Designing a minibinder for a MarR family regulator from Tetrasphaera

The surface to be covered is mostly helical, with a few loop residues and the end of the chain nearby, and it mixes small and hydrophobic side chains with polar and charged ones. It belongs to a MarR family transcriptional regulator from Tetrasphaera, and the sequence used may be just one domain of that protein.

The target sequence is MQRLADDLVDALLAASRALVGVSSASLAEVADSLTLTQFRTLVLLAEDPDCTLGHLAKRLGVNASTAQRQVDRLVSLRLVHRREAADDRRQVSLRLTAPAERLVERVLTSRRTAIATIVGRMPTAHQQLLIEALSDFATAAGEHRQVAAAAPGW

The starting binder, 66 residues forming two helices joined by a loop, is MSERERELRRAYRDFSREQDRFQHVFQKILRSGNDSPEEQREFRRALERLQEAFERYQRALERANQ

The two are predicted to dock like this:
Amino acid sequence: MQRLADDLVDALLAASRALVGVSSASLAEVADSLTLTQFRTLVLLAEDPDCTLGHLAKRLGVNASTAQRQVDRLVSLRLVHRREAADDRRQVSLRLTAPAERLVERVLTSRRTAIATIVGRMPTAHQQLLIEALSDFATAAGEHRQVAAAAPGW
Amino acid sequence: MSERERELRRAYRDFSREQDRFQHVFQKILRSGNDSPEEQREFRRALERLQEAFERYQRALERANQ
Repeated sequence: MQRLADDLVDALLAASRALVGVSSASLAEVADSLTLTQFRTLVLLAEDPDCTLGHLAKRLGVNASTAQRQVDRLVSLRLVHRREAADDRRQVSLRLTAPAERLVERVLTSRRTAIATIVGRMPTAHQQLLIEALSDFATAAGEHRQVAAAAPGW
Repeated sequence: MSERERELRRAYRDFSREQDRFQHVFQKILRSGNDSPEEQREFRRALERLQEAFERYQRALERANQ
């Protein structure tokens, strides 16, 4: 009984390493134009449209002044703009510009394509089983509205 | 054990090592909040090493499955 659970954990760890490898290749596509911190910030804003600076600081794990400087830099690069909240003019939200959205989409599409290539090497019957198992795993890990695969780091 | 299996084990070990190194660099840079040229170079080097190790691992895996 315990051996099956250990084998499953080992399989998940191997899959996680493959996903990190694929994600790192996709990240390389922007590494010459953005710092790591800048790219991570753009991804977080793509996931949470109209995020406030306070929420961003928490997601990045930095204090507010650090988040402010990072946002100011992205605004100067025309990758982020600030908007006043419709019902509270003192509440400022952050939103990606169209170029930033396209940049994030390109990297995420590249990652998706690379994952699809790996999946394409699998027998079709195993692909369906994997969908069900990973969906169950994501639910157990506390993910809602998730597809089966969890993306490492971004 | 065959040469293909030995190569695969080495490639996986190297990939795992470079992944750990990359994650360490990644976390260090995010926590510092700095975007210094030195940190950018360190990040790019770690990323290049990880990509190379991953490619070697993928090739070794392909050969072991033939």

All structures and outcomes here are predictions, with no laboratory measurement of affinity behind them. Each candidate adds substitutions to the best design so far and is compared with it. At first that is the starting binder, which has no reliable placement on the target, so its residues have no known partners.

What happens when S16W in the binder's first helix is combined with L47N and F54Y in its second? The predicted effect is negative. The binder still has no dependable position, so contacts cannot explain the result or single out one substitution.

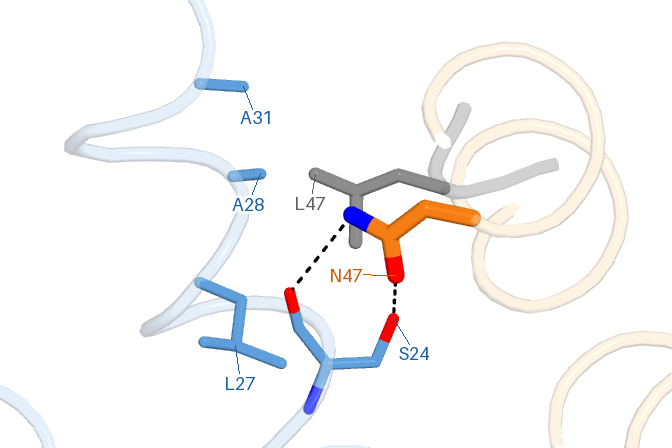
L47N is shown near target Ser24, Leu27, Ala28 and Ala31, with the old side chain gray, the new one orange and target residues blue, as in all the close-ups. Only one of the repeated predictions is pictured each time, with dashes for its possible hydrogen bonds; only those that persist from model to model count as bonds in the text.

How does F43R fare, exchanging an aromatic ring in the second helix for a positive charge? It comes out behind in the prediction. Its placement remains uncertain, so any cost of losing hydrophobic surface is only a guess.

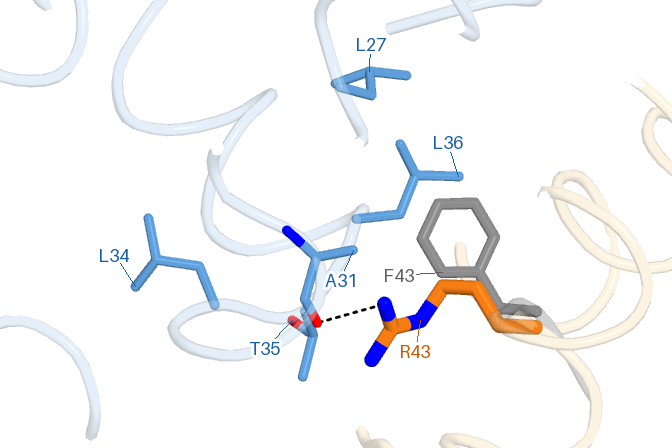
F43R is shown with target Leu27, Ala31, Leu34, Thr35 and Leu36.

What about Q51E, which keeps the shape of a side chain in the second helix but makes it acidic? The calculation disfavors it. No trustworthy contacts emerge to show why.

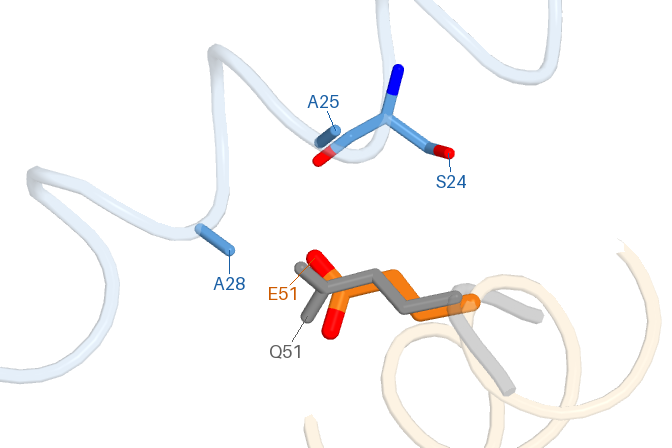
Q51E is shown with target Ser24, Ala25 and Ala28.

What follows from F22R, D35Q and F43L, which remove two aromatic rings from the helices and a negative charge from the loop? This candidate falls behind in the prediction. It has no settled position either, and the three effects cannot be separated.

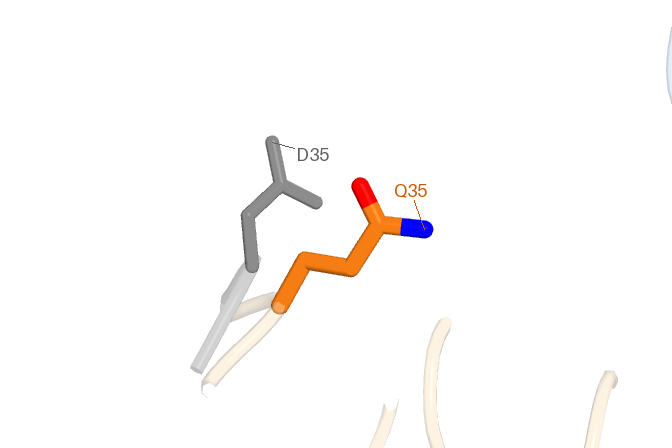
D35Q is shown with the old binder laid onto the new pose and no target residue close enough to draw.

Suppose D35Q is instead accompanied by Y12L, removing a ring from the first helix, and L47E, adding a charge to the second? The predicted effect is negative, and the placement is too doubtful to supply a reason.

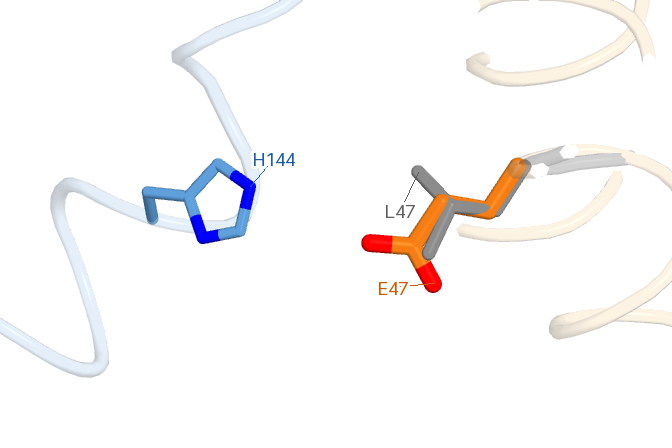
L47E is shown near target His144, with the old binder laid onto the new pose.

How do S16E, F43L and L47K do together, putting a charge on each helix and replacing a ring with a branched side chain? The calculation disfavors the set, again without a convincing placement. Every candidate that has made binder position 47 polar has lost ground, though each carried other changes too.

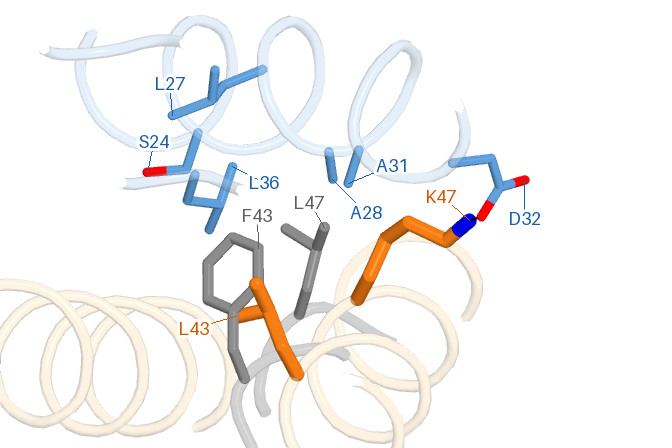
L47K and F43L are shown with target Ser24, Leu27, Ala28, Ala31, Asp32 and Leu36.

Does it matter if L30V shortens a hydrophobic side chain near the end of the first helix? The prediction is about level. Binder Val30 now rests against target Arg40, but this brings no clear advantage, and the starting binder remains the best design so far.

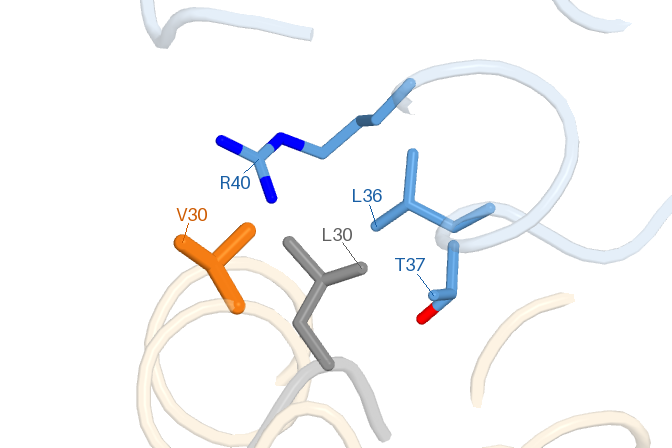
L30V is shown with target Leu36, Thr37 and Arg40.

What does Q19H do, replacing a flexible amide in the middle of the first helix with an imidazole ring? It comes out far ahead in the prediction. Binder His19 lies against target Arg17 and Val20, and the binder now has a defined position. A flat, partly polar ring plausibly suits a spot between a valine and the long side chain of an arginine, and may help fix the helix there. Q19H is carried forward.

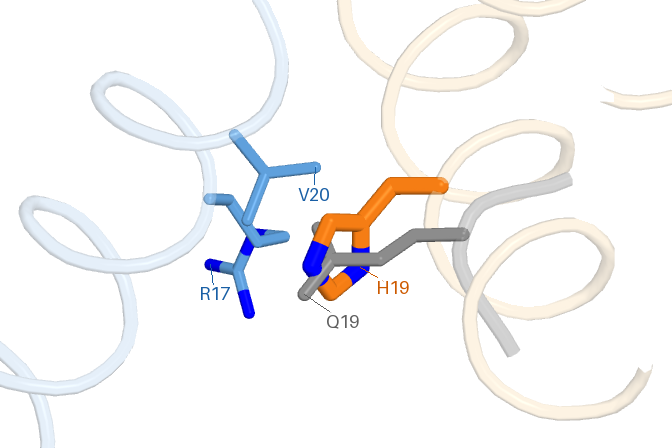
Q19H is shown with target Arg17 and Val20.

In this design, binder Phe26 leans on target Leu36 and Trp154. What if F26W enlarges its ring? The predicted effect is roughly neutral. Trp26 keeps those partners and also reaches target Leu27 and Pro152. There seems to be room here, but filling it earns nothing evident, and the substitution is not kept.

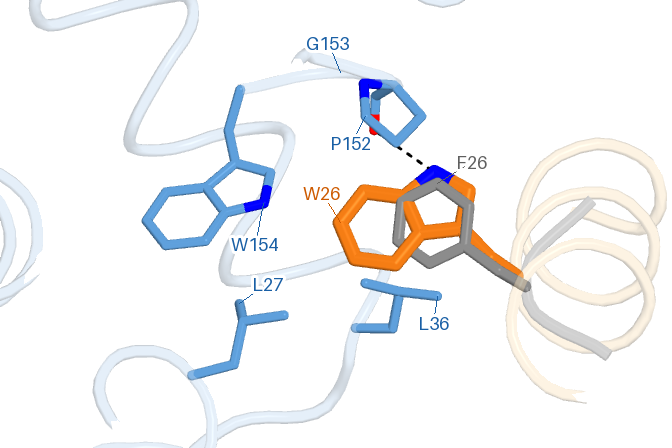
F26W is shown with target Leu27, Leu36, Pro152, Gly153 and Trp154.

Asp35, in the binder's loop, hydrogen bonds to target Thr35 and Thr37 and also sits against Thr35. How does the more rigid D35P compare? The calculation strongly disfavors it, and the binder's placement becomes uncertain again. Proline has no side-chain oxygen to accept a bond from a threonine hydroxyl, and it may also distort the loop.

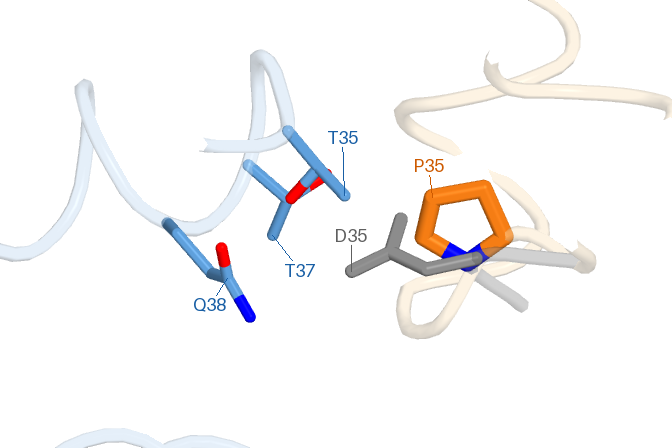
D35P is shown with target Thr35, Thr37 and Gln38.

Binder Phe22 rests on target Val20. What comes of F22L, which stays hydrophobic but gives up the ring? The predicted effect is strongly negative. Leu22 only grazes Val20. Although binder Asp35 gains packing against target Thr37, binder Leu30 leaves target Leu36, binder Leu50 leaves target Ser24, and binder Gln58 loses its hydrogen bond to target Arg121. The ring's reach and flat face probably help seat the whole binder.

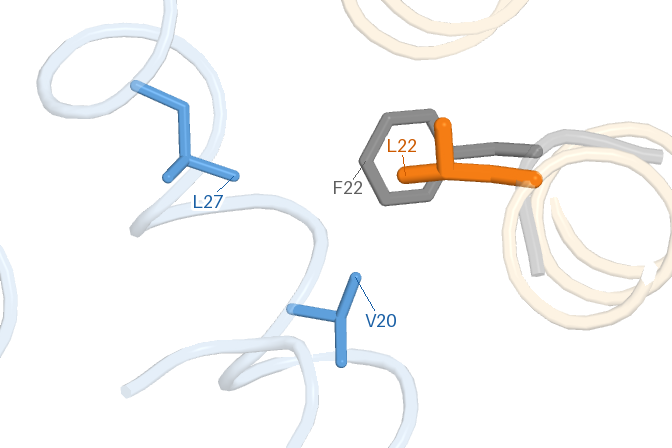
F22L is shown with target Val20 and Leu27.

Binder Phe15 lies on target Arg17 and Gly21, binder Leu30 lies on target Leu36 and Arg40, and binder Arg44 just brushes target Ala31 and Asp32. What if F15Y, L30W and R44W put larger aromatic groups at all three positions? The candidate comes out far behind in the prediction. Tyr15 stays on target Arg17 and bonds to its backbone, but leaves Gly21. Trp30 keeps the leucine's partners and adds a backbone hydrogen bond to target Arg40, while Trp44 meets target Leu27, Val30 and Ala31. These mostly added contacts do not explain the loss. The extra bulk may disturb the fit, but no one substitution can be blamed.

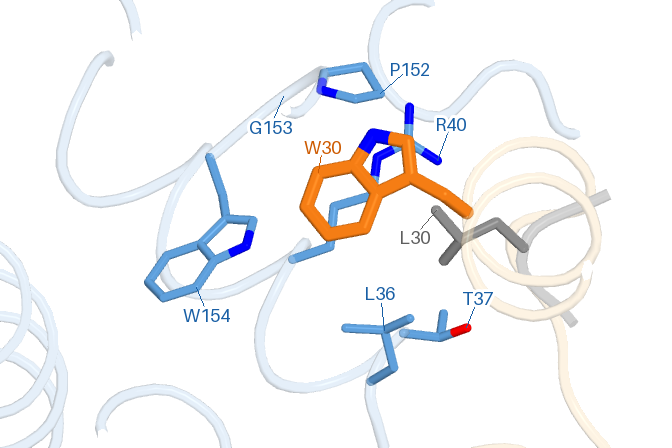
L30W is shown with target Leu36, Thr37, Arg40, Pro152, Gly153 and Trp154.

What about F26Y, Q27E and Q40I together? Beforehand, binder Phe26 contacts target Leu36 and Trp154, binder Gln27 skims target Pro152, and binder Gln40 rests on target Thr35. The calculation has no real preference. Tyr26 keeps Leu36 and trades Trp154 for Pro152, Glu27 finds no lasting partner, and Ile40 stays on Thr35. Binder Arg44 also comes to lie against target Asp32 and bond to its backbone. These positions may be tolerant, or the effects may cancel, and the Q19H design stays in place.

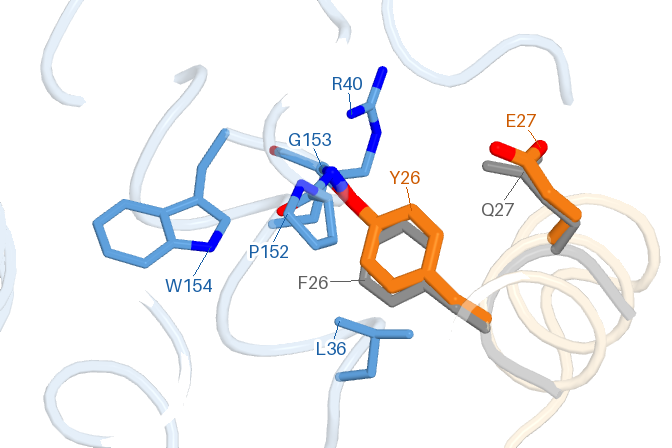
F26Y and Q27E are shown with target Leu36, Arg40, Pro152, Gly153 and Trp154.

How does D35A fare, putting a small side chain in place of the binder aspartate that bonds to target Thr35 and Thr37? It falls far behind in the prediction. Ala35 hardly reaches either threonine, and binder Leu30 loses target Leu36, although binder Gln40 gains a bond to that leucine's backbone. Since alanine and proline both cost so much, the missing carboxylate is a likelier common cause than loop stiffness.

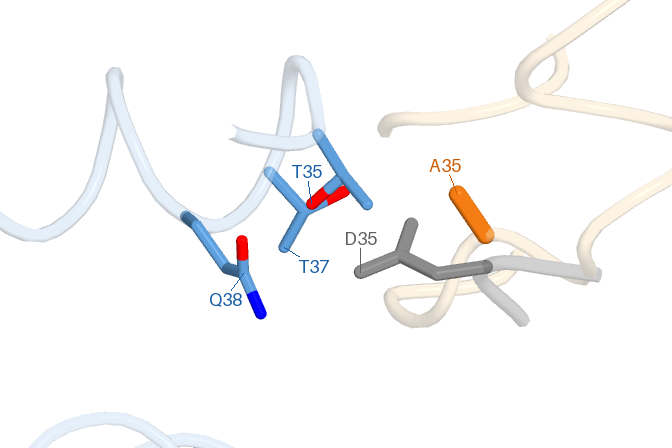
D35A is shown with target Thr35, Thr37 and Gln38.

Binder Gln51 sits against target Ala25. What is the effect of the shorter, nonpolar Q51V? The predicted effect is positive. Val51 rests on target Ser24 instead. This part of the target helix presents small side chains, and a compact hydrophobic residue may fit them better than a long polar one, which agrees with the earlier result for glutamate. The best design so far now carries Q19H and Q51V.

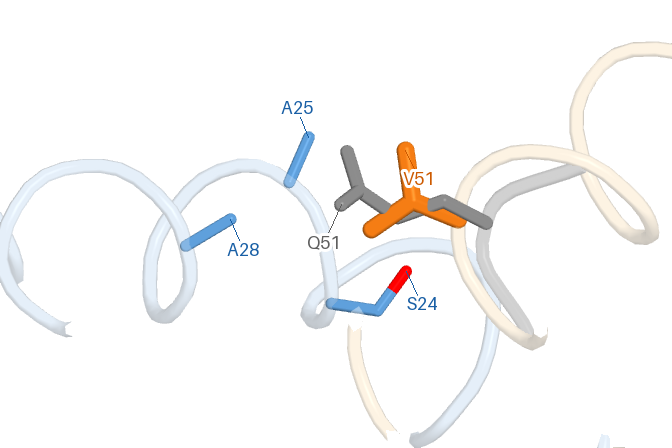
Q51V is shown with target Ser24, Ala25 and Ala28.

Here binder Phe26 contacts target Leu36, binder Gly33 is only marginally in touch with target Thr66 and Gln70, and binder Gln40 rests on target Thr35. What do F26W, G33S and Q40E make of this? The calculation disfavors them. Trp26 adds target Pro152 and Trp154, Ser33 bonds to the backbone of target Gly61, and Glu40 stays on target Thr35 while bonding to the backbone of Leu36. However, binder Asp35 loses both its bond and its packing with target Thr35, and binder Leu30 leaves target Leu36. F26W alone was neutral in an earlier design, so a disturbance around the loop is a plausible, unproven cause.

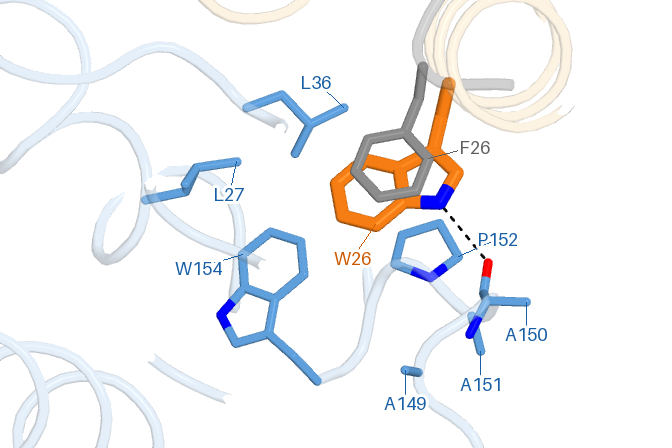
F26W is shown with target Leu27, Leu36, Pro152 and Trp154.

What happens with F22Y, F26R and N34S, where binder Phe22 rests on target Val20, binder Phe26 rests on target Leu36, and binder Asn34 scarcely reaches target Thr37? This candidate comes out ahead in the prediction, and all three substitutions are kept. Tyr22 holds on to Val20, and also lies against target Gly153 and hydrogen bonds to its backbone. Arg26 extends along target Leu36, Gly153 and Trp154, despite the like charge of target Arg40 close by. Ser34 remains marginal. Elsewhere, binder Gln23 meets target Val20, binder Asp35 bonds to target Gln70, and binder Glu62 forms a salt bridge with target Arg121. Keeping the ring at position 22 while engaging the target's tail may account for the gain, but none of the three is tested alone.

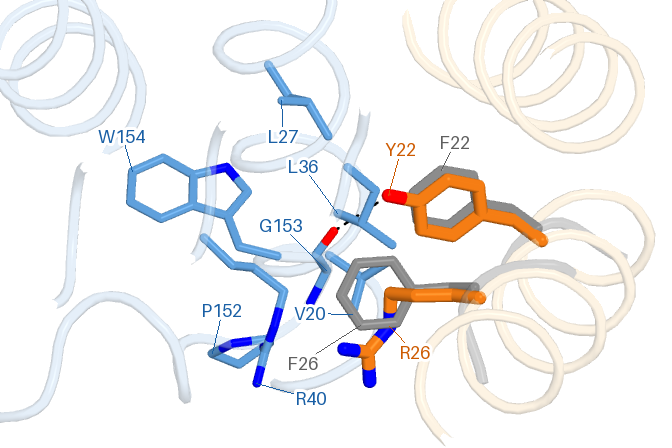
F26R and F22Y are shown with target Val20, Leu36, Arg40, Gly153 and Trp154.

The best design overall thus carries Q19H, F22Y, F26R, N34S and Q51V. It is far ahead of the starting binder in the prediction, and its modelled interface is well defined.

Its sequence is MSERERELRRAYRDFSREHDRYQHVRQKILRSGSDSPEEQREFRRALERLVEAFERYQRALERANQ

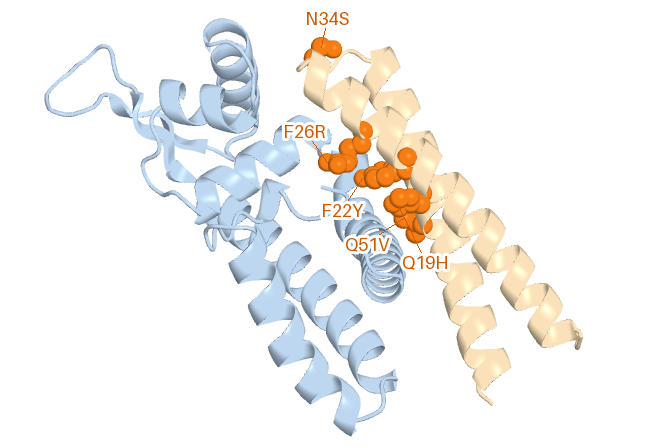
The final complex is shown with the target pale blue, the binder pale orange and the side chains that differ from the start as orange spheres.

What does this target want from a binder? The predictions favor ring-shaped side chains along the first helix, above all histidine at 19 against target Arg17 and Val20, and phenylalanine or tyrosine at 22 over Val20. Binder Tyr12 and Phe15 also engage target Arg17, and binder Leu30 covers target Leu36 and Arg40. Position 26 appears more permissive, taking an aromatic residue or, in the final combination, arginine. In the loop, the predictions favor aspartate at 35 to bond with target Thr35, Thr37 and Gln70.

On the second helix, they favor a mostly hydrophobic face of Phe43, Leu47, Leu50, a compact Val51 and Phe54, spread over the target from Gly21 to Ala28 and across to Leu36. Binder Gln58 and Glu62 finish the interface with polar links to target Arg121, though neither is varied here.

The changes most clearly to avoid are leucine at binder position 22 and alanine or proline at 35. Charged or polar replacements at 43, 47 and 51 are also disfavored, on weaker evidence from designs with no reliable placement. Extra bulk and extra contacts bring no predicted benefit by themselves, particularly when the loop's hold on the target threonines is loosened.